Student: What is the target, and where does the binder sit on it?

Tutor: It is large ribosomal subunit protein bL21 from Chloroflexota. The site consists mostly of strands and loops, mixing hydrophobic side chains with polar groups. All structures and binding effects here are computed, not measured.

Student: The target sequence is: MKYAIIQSGGKQYRCEEGTTIEVDRLPVAAGAAHTFTDVLLVADEGNVKVGTPTVAGAQVTATALEEFKAPKVVAFRYKAKERQRKKRGHRQIYTRLKIEQIAE

The starting design, a helical minibinder of 94 residues, is: SNYLREEYEDAKENAKEMGFTPIETVVAYLYFIQTKLEEINFSAEFKKEAEAELEKLNARLQEAAKNKDMKAAEELLKEVEELMEKVIEEAEKQ

Folding the sequences together gives this model.
Amino acid sequence: MKYAIIQSGGKQYRCEEGTTIEVDRLPVAAGAAHTFTDVLLVADEGNVKVGTPTVAGAQVTATALEEFKAPKVVAFRYKAKERQRKKRGHRQIYTRLKIEQIAE
Amino acid sequence: SNYLREEYEDAKENAKEMGFTPIETVVAYLYFIQTKLEEINFSAEFKKEAEAELEKLNARLQEAAKNKDMKAAEELLKEVEELMEKVIEEAEKQ
Repeated sequence: MKYAIIQSGGKQYRCEEGTTIEVDRLPVAAGAAHTFTDVLLVADEGNVKVGTPTVAGAQVTATALEEFKAPKVVAFRYKAKERQRKKRGHRQIYTRLKIEQIAE
Repeated sequence: SNYLREEYEDAKENAKEMGFTPIETVVAYLYFIQTKLEEINFSAEFKKEAEAELEKLNARLQEAAKNKDMKAAEELLKEVEELMEKVIEEAEKQ
């Protein structure tokens, strides 16, 4: 199994080819390609490359599928932080991406 | 000036929300520390010492990841958290 850990928008995500992830909003249109170059780890069938801090030359390509607003459960997780509760009316917007390829 | 501790708490919550393994958590935290050492204007001496410690931790992480050694990764996680606290405390002095 091949997967990568990427950095996007202050958060890290686990990516596998052919799967979808939901990241904090990116300025990409539905149907557009997006490339992540901040790849922190690539694992392939027990062979692991760990970045220092990124894996040089590694990329994760994805296709933006849609944007959506956070469900209440996700919003409650952010409510555990006192600062988010004080920023009244906050609704997190996410970009859903299909992971196309993890290239090294 | 004290936003770094809040950013660290956010990073911990992200790792928890994503269900990261200890290895993946260490990867995320080492990235965080390195970016903050570059972003924040630390003394050259502190930055050199912290970067040397980062290098040792990265080498141990590569070995733990290769061997799928979660016990070693949990030990690494504690040490990375200690380095994180050192960096935060140093930033708070500025």

Do valine in place of the binder's Glu24 and threonine in place of its Val27 strengthen, weaken or preserve binding?

Tutor: They weaken it, by this estimate, so the starting design remains the incumbent, our best so far. In helix 2, Glu24 forms a salt bridge with target Arg14, hydrogen-bonds to target Tyr3 and touches target Ile5, while Val27 rests on target Leu40. The variant cannot be placed reliably, so its contacts are unknown.

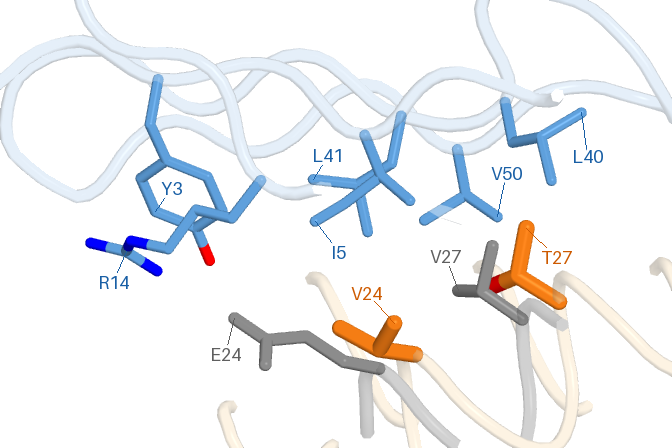
Valine in place of Glu24 and threonine in place of Val27, with old side chains gray, new ones orange, and target residues including Tyr3, Arg14 and Leu40 blue. Here and below, any dashes link polar atoms that lie close in one sampled model; only those that persist from model to model count as bonds in the text.

Student: How does lysine in place of the binder's Tyr3 compare with the incumbent?

Tutor: It matches it closely in predicted affinity and is not kept. Neither side chain at this loop position holds a steady contact with the target.

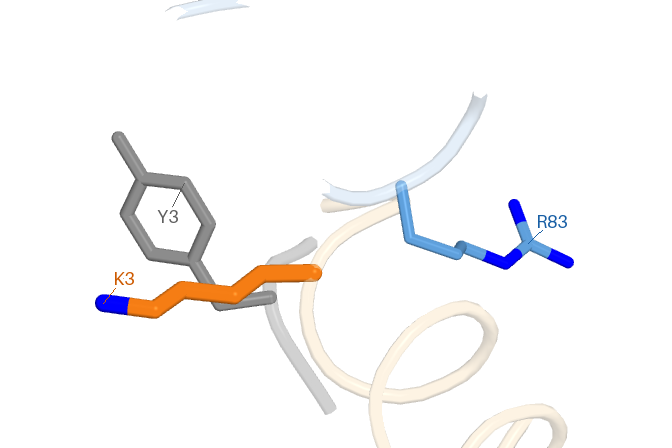
Lysine in place of binder Tyr3, with target Arg83.

Student: What would you expect from tyrosine in place of Asp10 and isoleucine in place of Val27?

Tutor: Weaker predicted binding, so both are dropped. Position 10, in helix 1, has no stable contact either way. Isoleucine reaches beyond target Leu40 to Leu41 and Val50, and binder Gln62 gains a hydrogen bond to that valine's backbone. These added contacts do not explain the decline.

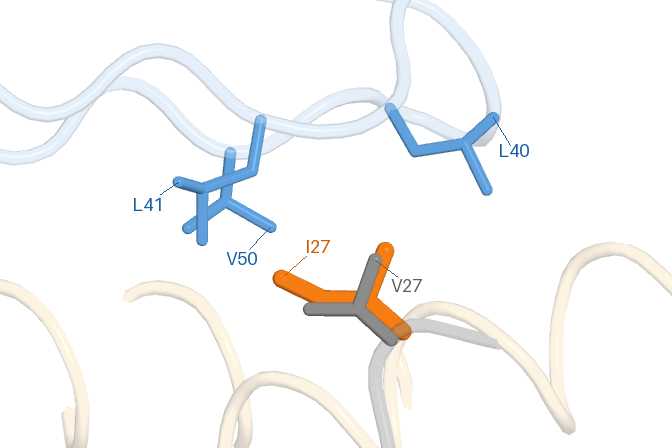
Isoleucine in place of Val27, with target Leu40, Leu41 and Val50.

Student: What is your estimate for valine in place of Ala28 and asparagine in place of Gln34?

Tutor: Binding strengthens, by this estimate, and the pair enters the incumbent. Both helix 2 positions keep their partners, target Gln12 and Pro53 respectively, while binder Val27 gains target Val50. Slightly more bulk at 28 and less at 34 may seat the helix better, but this step cannot separate the swaps.

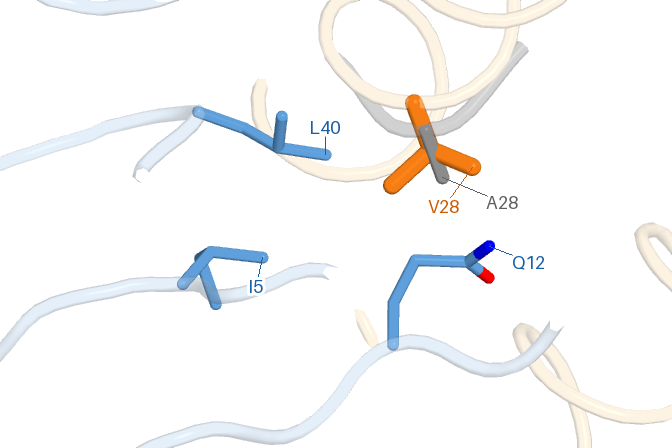
Valine in place of Ala28, with target Ile5, Gln12 and Leu40.

Student: How does leucine in place of Tyr31 measure up?

Tutor: Its predicted affinity falls far short, so tyrosine stays. From helix 2, the ring lies against target Gln7, Leu40, Pro53 and Thr54. Leucine misses Thr54, and binder Val27 loses target Leu41 and Val50. Hydrophobicity alone seems insufficient without tyrosine's reach and shape.

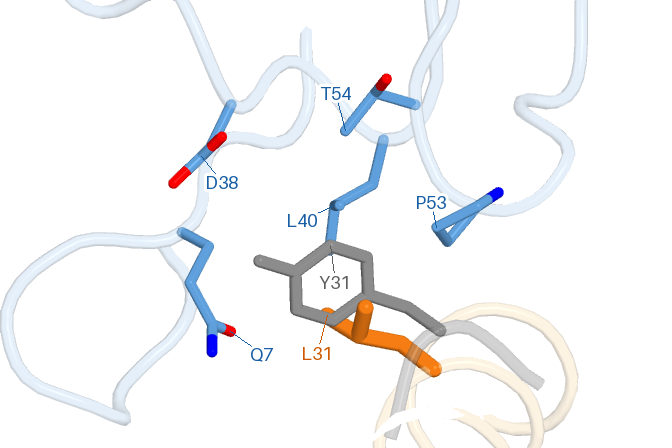
Leucine in place of Tyr31, with target Gln7, Leu40, Pro53 and Thr54.

Student: What should aspartate in place of Met18 and tyrosine in place of Gly19 do?

Tutor: They are expected to weaken binding greatly, and neither is kept. Met18, in helix 1, leans on target Tyr13, whereas aspartate finds no lasting partner. The new loop tyrosine takes up that contact and hydrogen-bonds to the backbone of target Arg14, which glycine only grazes. The added charge or the loss of glycine's flexibility may outweigh those gains.

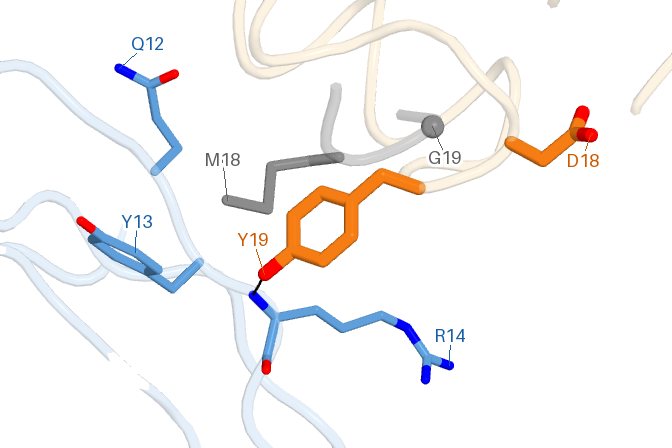
Aspartate in place of Met18 and tyrosine in place of Gly19, with target Gln12, Tyr13 and Arg14.

Student: Does valine in place of Phe20 strengthen, weaken or preserve binding?

Tutor: It weakens it sharply, by this estimate, and is discarded. Phe20 extends from the binder's loop onto target Ile5, Gln12 and Arg14. Valine holds none of them, probably because it is too short. A new contact between binder Met18 and target Gln12 does not compensate.

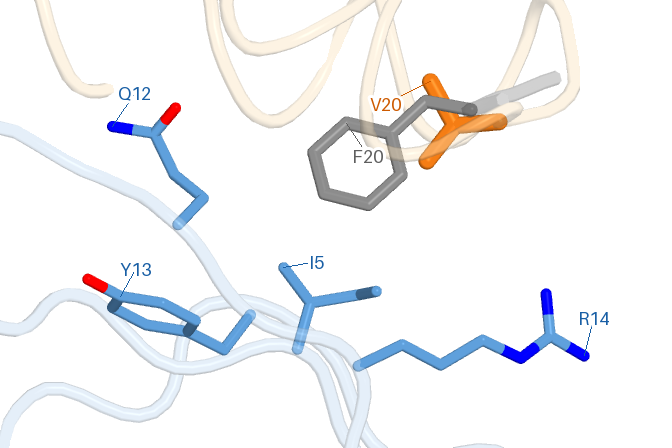
Valine in place of Phe20, with target Ile5, Gln12 and Arg14.

Student: How does a variant with tyrosine in place of Phe20 and glutamine in place of Glu24 compare?

Tutor: It falls far below the incumbent in modelled affinity and is set aside. Tyrosine touches target Gln12 and hydrogen-bonds to its backbone, but leaves target Ile5 and Arg14. Neutral glutamine still meets Ile5 but gives up the salt bridge to target Arg14 and the bond to target Tyr3. Binder Asn14 also loses a hydrogen bond to target Gln12. Either swap could be responsible.

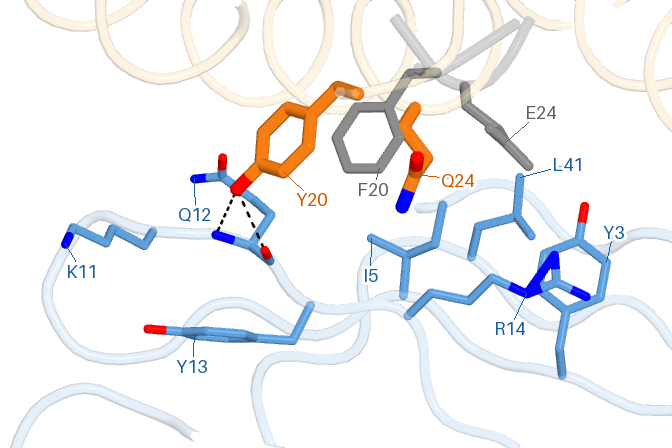
Tyrosine in place of Phe20 and glutamine in place of Glu24, with target Tyr3, Ile5, Gln12 and Arg14.

Student: What would methionine in place of Gln62 do, if anything?

Tutor: Probably nothing to predicted binding, so glutamine stays. Either side chain reaches from helix 3 to target Val50. Binder Phe20 gains target Tyr13 while binder Val27 loses target Val50, perhaps an even trade.

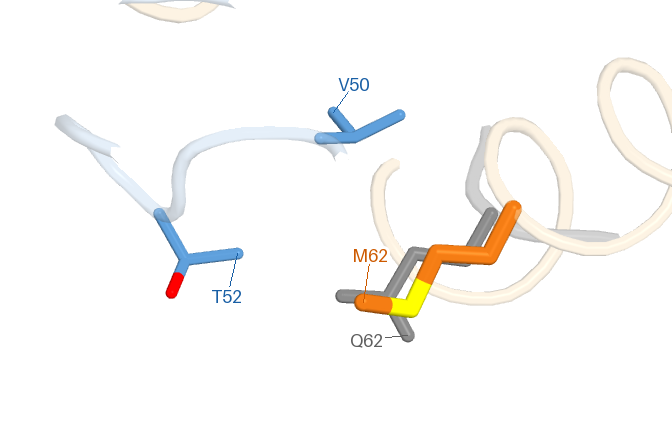
Methionine in place of Gln62, with target Val50 and Thr52.

Student: Which way does binding go with serine in place of Asn14 and leucine in place of Phe20?

Tutor: It weakens, by this estimate, and the incumbent stands. Asn14, in helix 1, touches target Lys11 and hydrogen-bonds to both the backbone and side chain of target Gln12, which serine merely brushes. Leucine retains only target Ile5. Binder Met18 picks up target Gln12 and binder Gln62 bonds to the backbone of target Val50, but the two smaller side chains apparently surrender more.

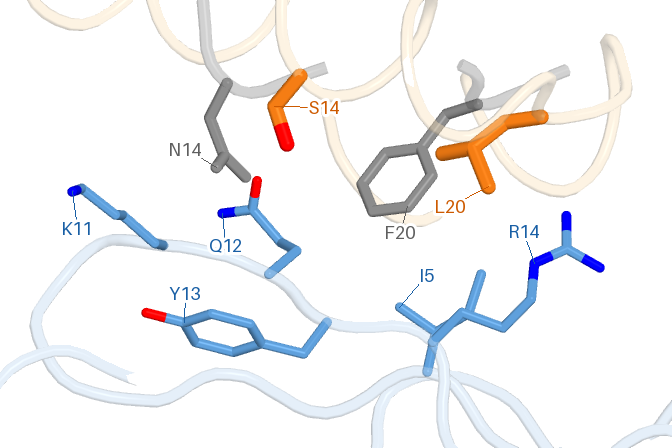
Serine in place of Asn14 and leucine in place of Phe20, with target Ile5, Lys11 and Gln12.

Student: How does leucine in place of Val28 fare against the incumbent?

Tutor: It falls far short in predicted affinity, so valine remains. Both touch target Gln12, but with leucine, binder Val27 loses target Val50. Since alanine and valine are both accommodated, I infer a tight space where leucine nudges the helix away.

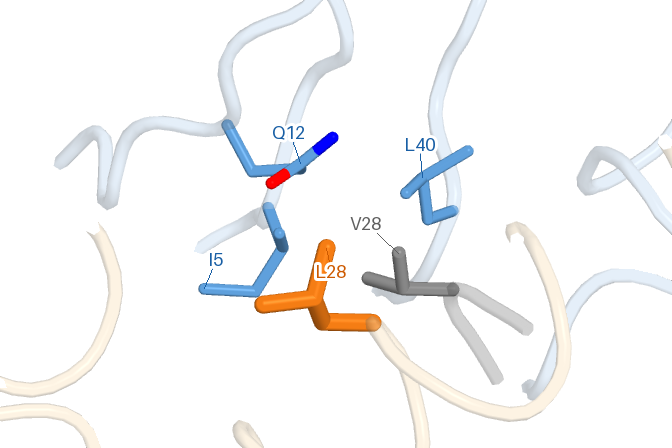
Leucine in place of Val28, with target Ile5, Gln12 and Leu40.

Student: What do you expect of leucine in place of Glu6?

Tutor: Essentially no change in computed binding, and it is not adopted. Neither residue at this helix 1 position engages the target consistently in this comparison, which may be why the charge matters little.

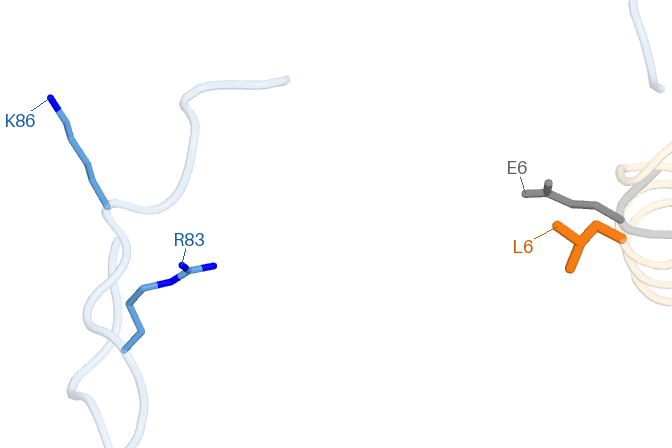
Leucine in place of Glu6, with target Arg83 and Lys86.

Student: Does tyrosine in place of Asn58 strengthen, weaken or preserve binding?

Tutor: It strengthens it, by this estimate, and joins the incumbent. From helix 3, asparagine only skims target Gly51 and Thr52. Tyrosine settles against target Thr52 and Pro53, and binder Lys68 gains target Gly46. Aromatic rings pair well with proline, so better coverage of this target loop is a plausible reason.

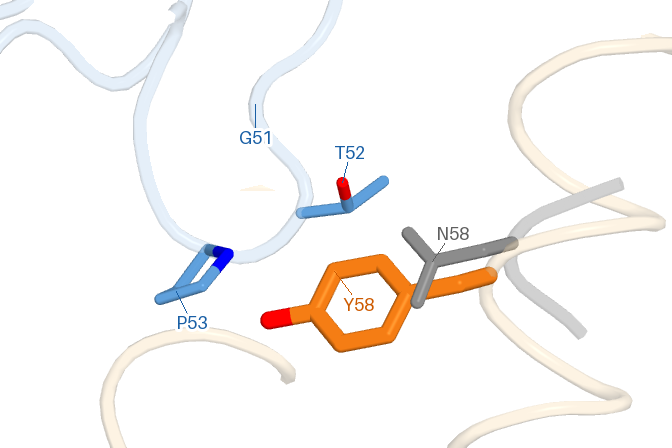
Tyrosine in place of Asn58, with target Gly51, Thr52 and Pro53.

Student: How do glutamine in place of Met18 and valine in place of Ile88 compare with that design?

Tutor: They outperform it in predicted affinity, and both carry forward. Met18 touches target Tyr13 and bonds through its own backbone to target Arg14. Glutamine instead hydrogen-bonds to the backbone of Arg14, and binder Lys68 loses target Gly46. Position 88, in helix 4, has no steady target contact either way. A neutral amide may suit the exposed strand backbone, though neither swap is tested alone.

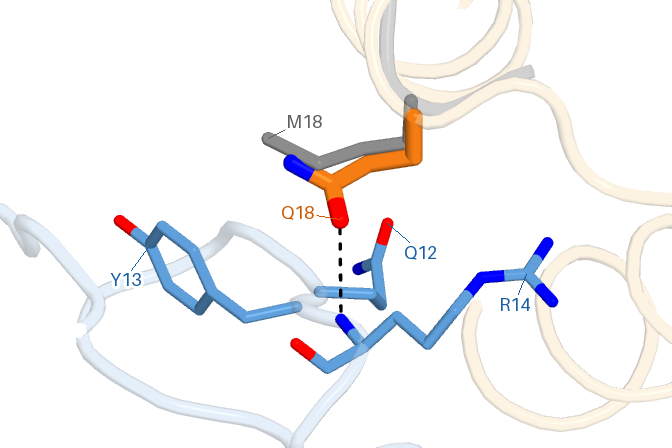
Glutamine in place of Met18, with target Gln12, Tyr13 and Arg14.

Student: What would aspartate in place of Glu9 and asparagine in place of Gln62 do?

Tutor: Probably nothing, according to the prediction, so the incumbent holds. Position 9, in helix 1, loses a faint contact with target Arg83. Position 62 draws back until it hardly meets target Val50 and Thr52, while binder Asn14 gains target Lys11. Both swapped positions appear peripheral.

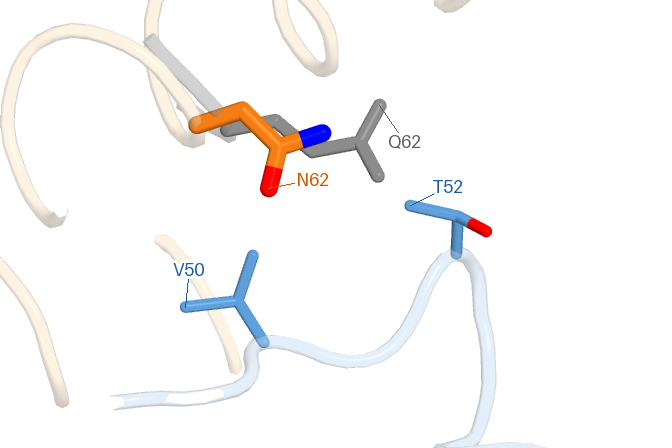
Asparagine in place of Gln62, with target Val50 and Thr52.

Student: What is your estimate for lysine in place of Glu24 and glycine in place of Leu61?

Tutor: Predicted binding weakens greatly, and both are rejected. No dependable bound arrangement emerges, so I can reason only from the old contacts. Lysine puts a positive charge where glutamate pairs with target Arg14. Glycine removes the side chain resting on target Val50 and may loosen helix 3.

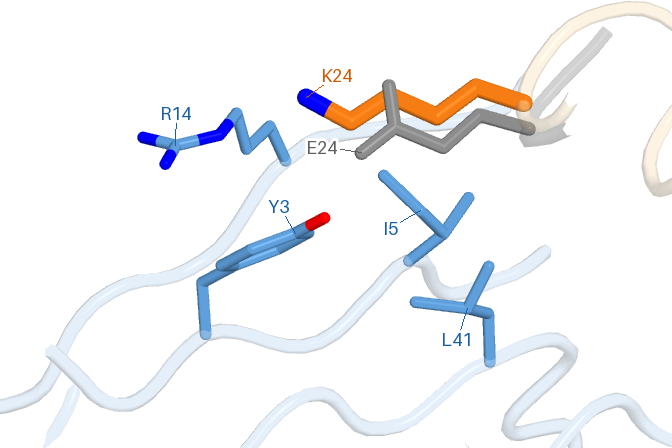
Lysine in place of Glu24, with target Tyr3, Ile5 and Arg14.

Student: Where do tryptophan in place of Tyr31 and tyrosine in place of Leu61 stand against the incumbent?

Tutor: Far below it in predicted affinity, so neither stays. Tryptophan keeps target Gln7, Leu40 and Pro53 but misses Thr54, and the new tyrosine still meets target Val50. Binder Val27 loses that valine, while binder Lys68 gains target Gly46. Either larger ring may disturb the fit between the helices and the target.

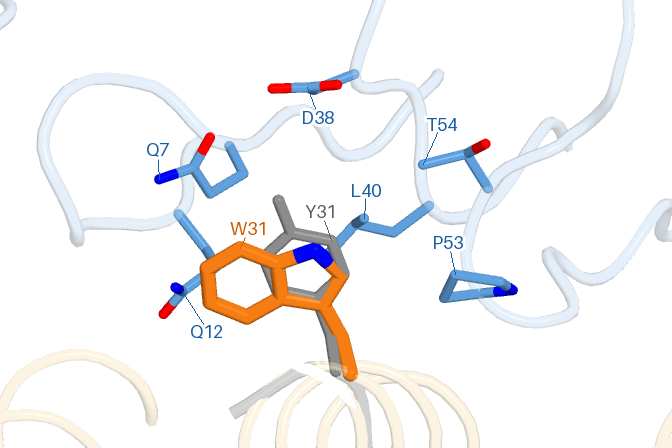
Tryptophan in place of Tyr31, with target Gln7, Leu40, Pro53 and Thr54.

Student: What should asparagine in place of Tyr31 do?

Tutor: It is expected to weaken binding severely and is dropped. Asparagine hydrogen-bonds to target Gln7 and touches Leu40, but leaves Pro53 and Thr54. Binder Asn34 also loses target Pro53, and binder Gly19 loses its backbone bond to target Arg14. One polar bond seems a poor substitute for the ring's broad surface.

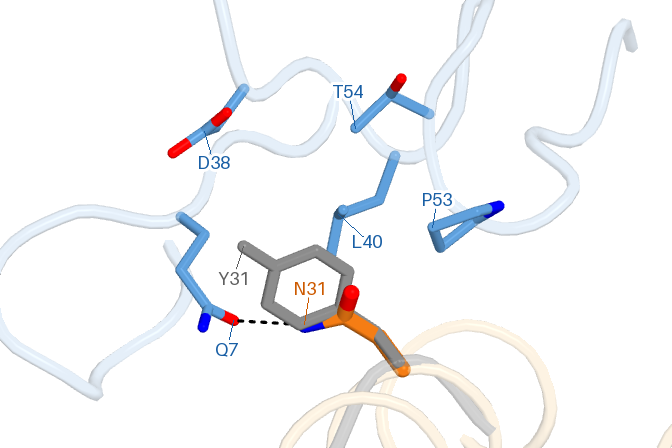
Asparagine in place of Tyr31, with target Gln7, Leu40, Pro53 and Thr54.

Student: Do phenylalanine in place of Val27 and valine in place of Ala65 strengthen, weaken or preserve binding?

Tutor: They weaken it greatly, by this estimate, leaving the incumbent unchanged. Phenylalanine meets the same target Leu40, Leu41 and Val50, and position 65, in helix 3, firms up a marginal contact with target Val48. However, binder Tyr58, Leu61 and Gln62 lose target Pro53, Val50 and Thr52 respectively, suggesting that the added bulk props helix 3 away.

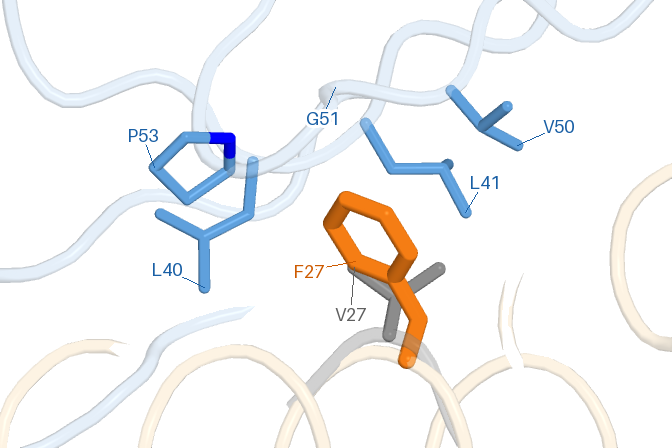
Phenylalanine in place of Val27, with target Leu40, Leu41 and Val50.

Student: Which design is best overall?

Tutor: The one carrying Gln18, Val28, Asn34, Tyr58 and Val88, which is predicted to bind far better than the start, with a confidently modelled interface. Its sequence is: SNYLREEYEDAKENAKEQGFTPIETVVVYLYFINTKLEEINFSAEFKKEAEAELEKLYARLQEAAKNKDMKAAEELLKEVEELMEKVVEEAEKQ

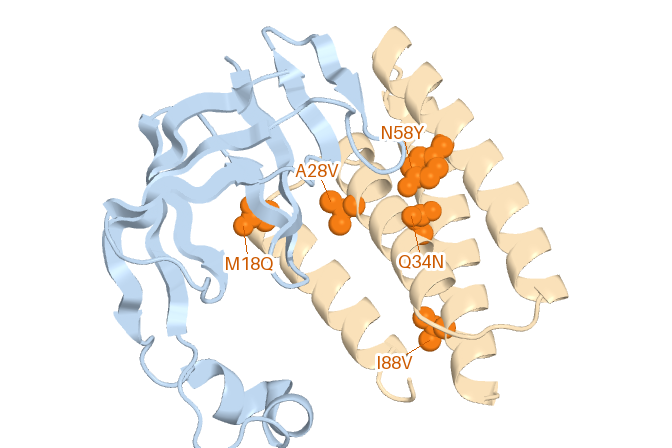
The final complex, with the target pale blue, the binder pale orange and side chains that differ from the start as orange spheres.

Student: What does this target want from a binder?

Tutor: The predictions favor two aromatic anchors: Phe20 across target Ile5, Gln12 and Arg14, and Tyr31 across target Gln7, Leu40, Pro53 and Thr54. Another ring, Tyr58, helps beside target Thr52 and Pro53. They also favor an acid at 24 facing target Arg14 and Tyr3, and amides at 14 and 18 bonding to target Gln12 and Arg14, although that evidence comes from paired swaps.

Between these, modest hydrophobic side chains fare best: valines at 27 and 28, and leucine at 61. Binder positions 3, 6, 9 and 62 tolerate the swaps tried. The predictions argue against shrinking the anchors, removing or reversing the charge at 24, combining an acid at 18 with a ring at 19, or crowding 27, 28, 31 and 61, where a larger residue can keep most of its own contacts while its neighbors lose theirs.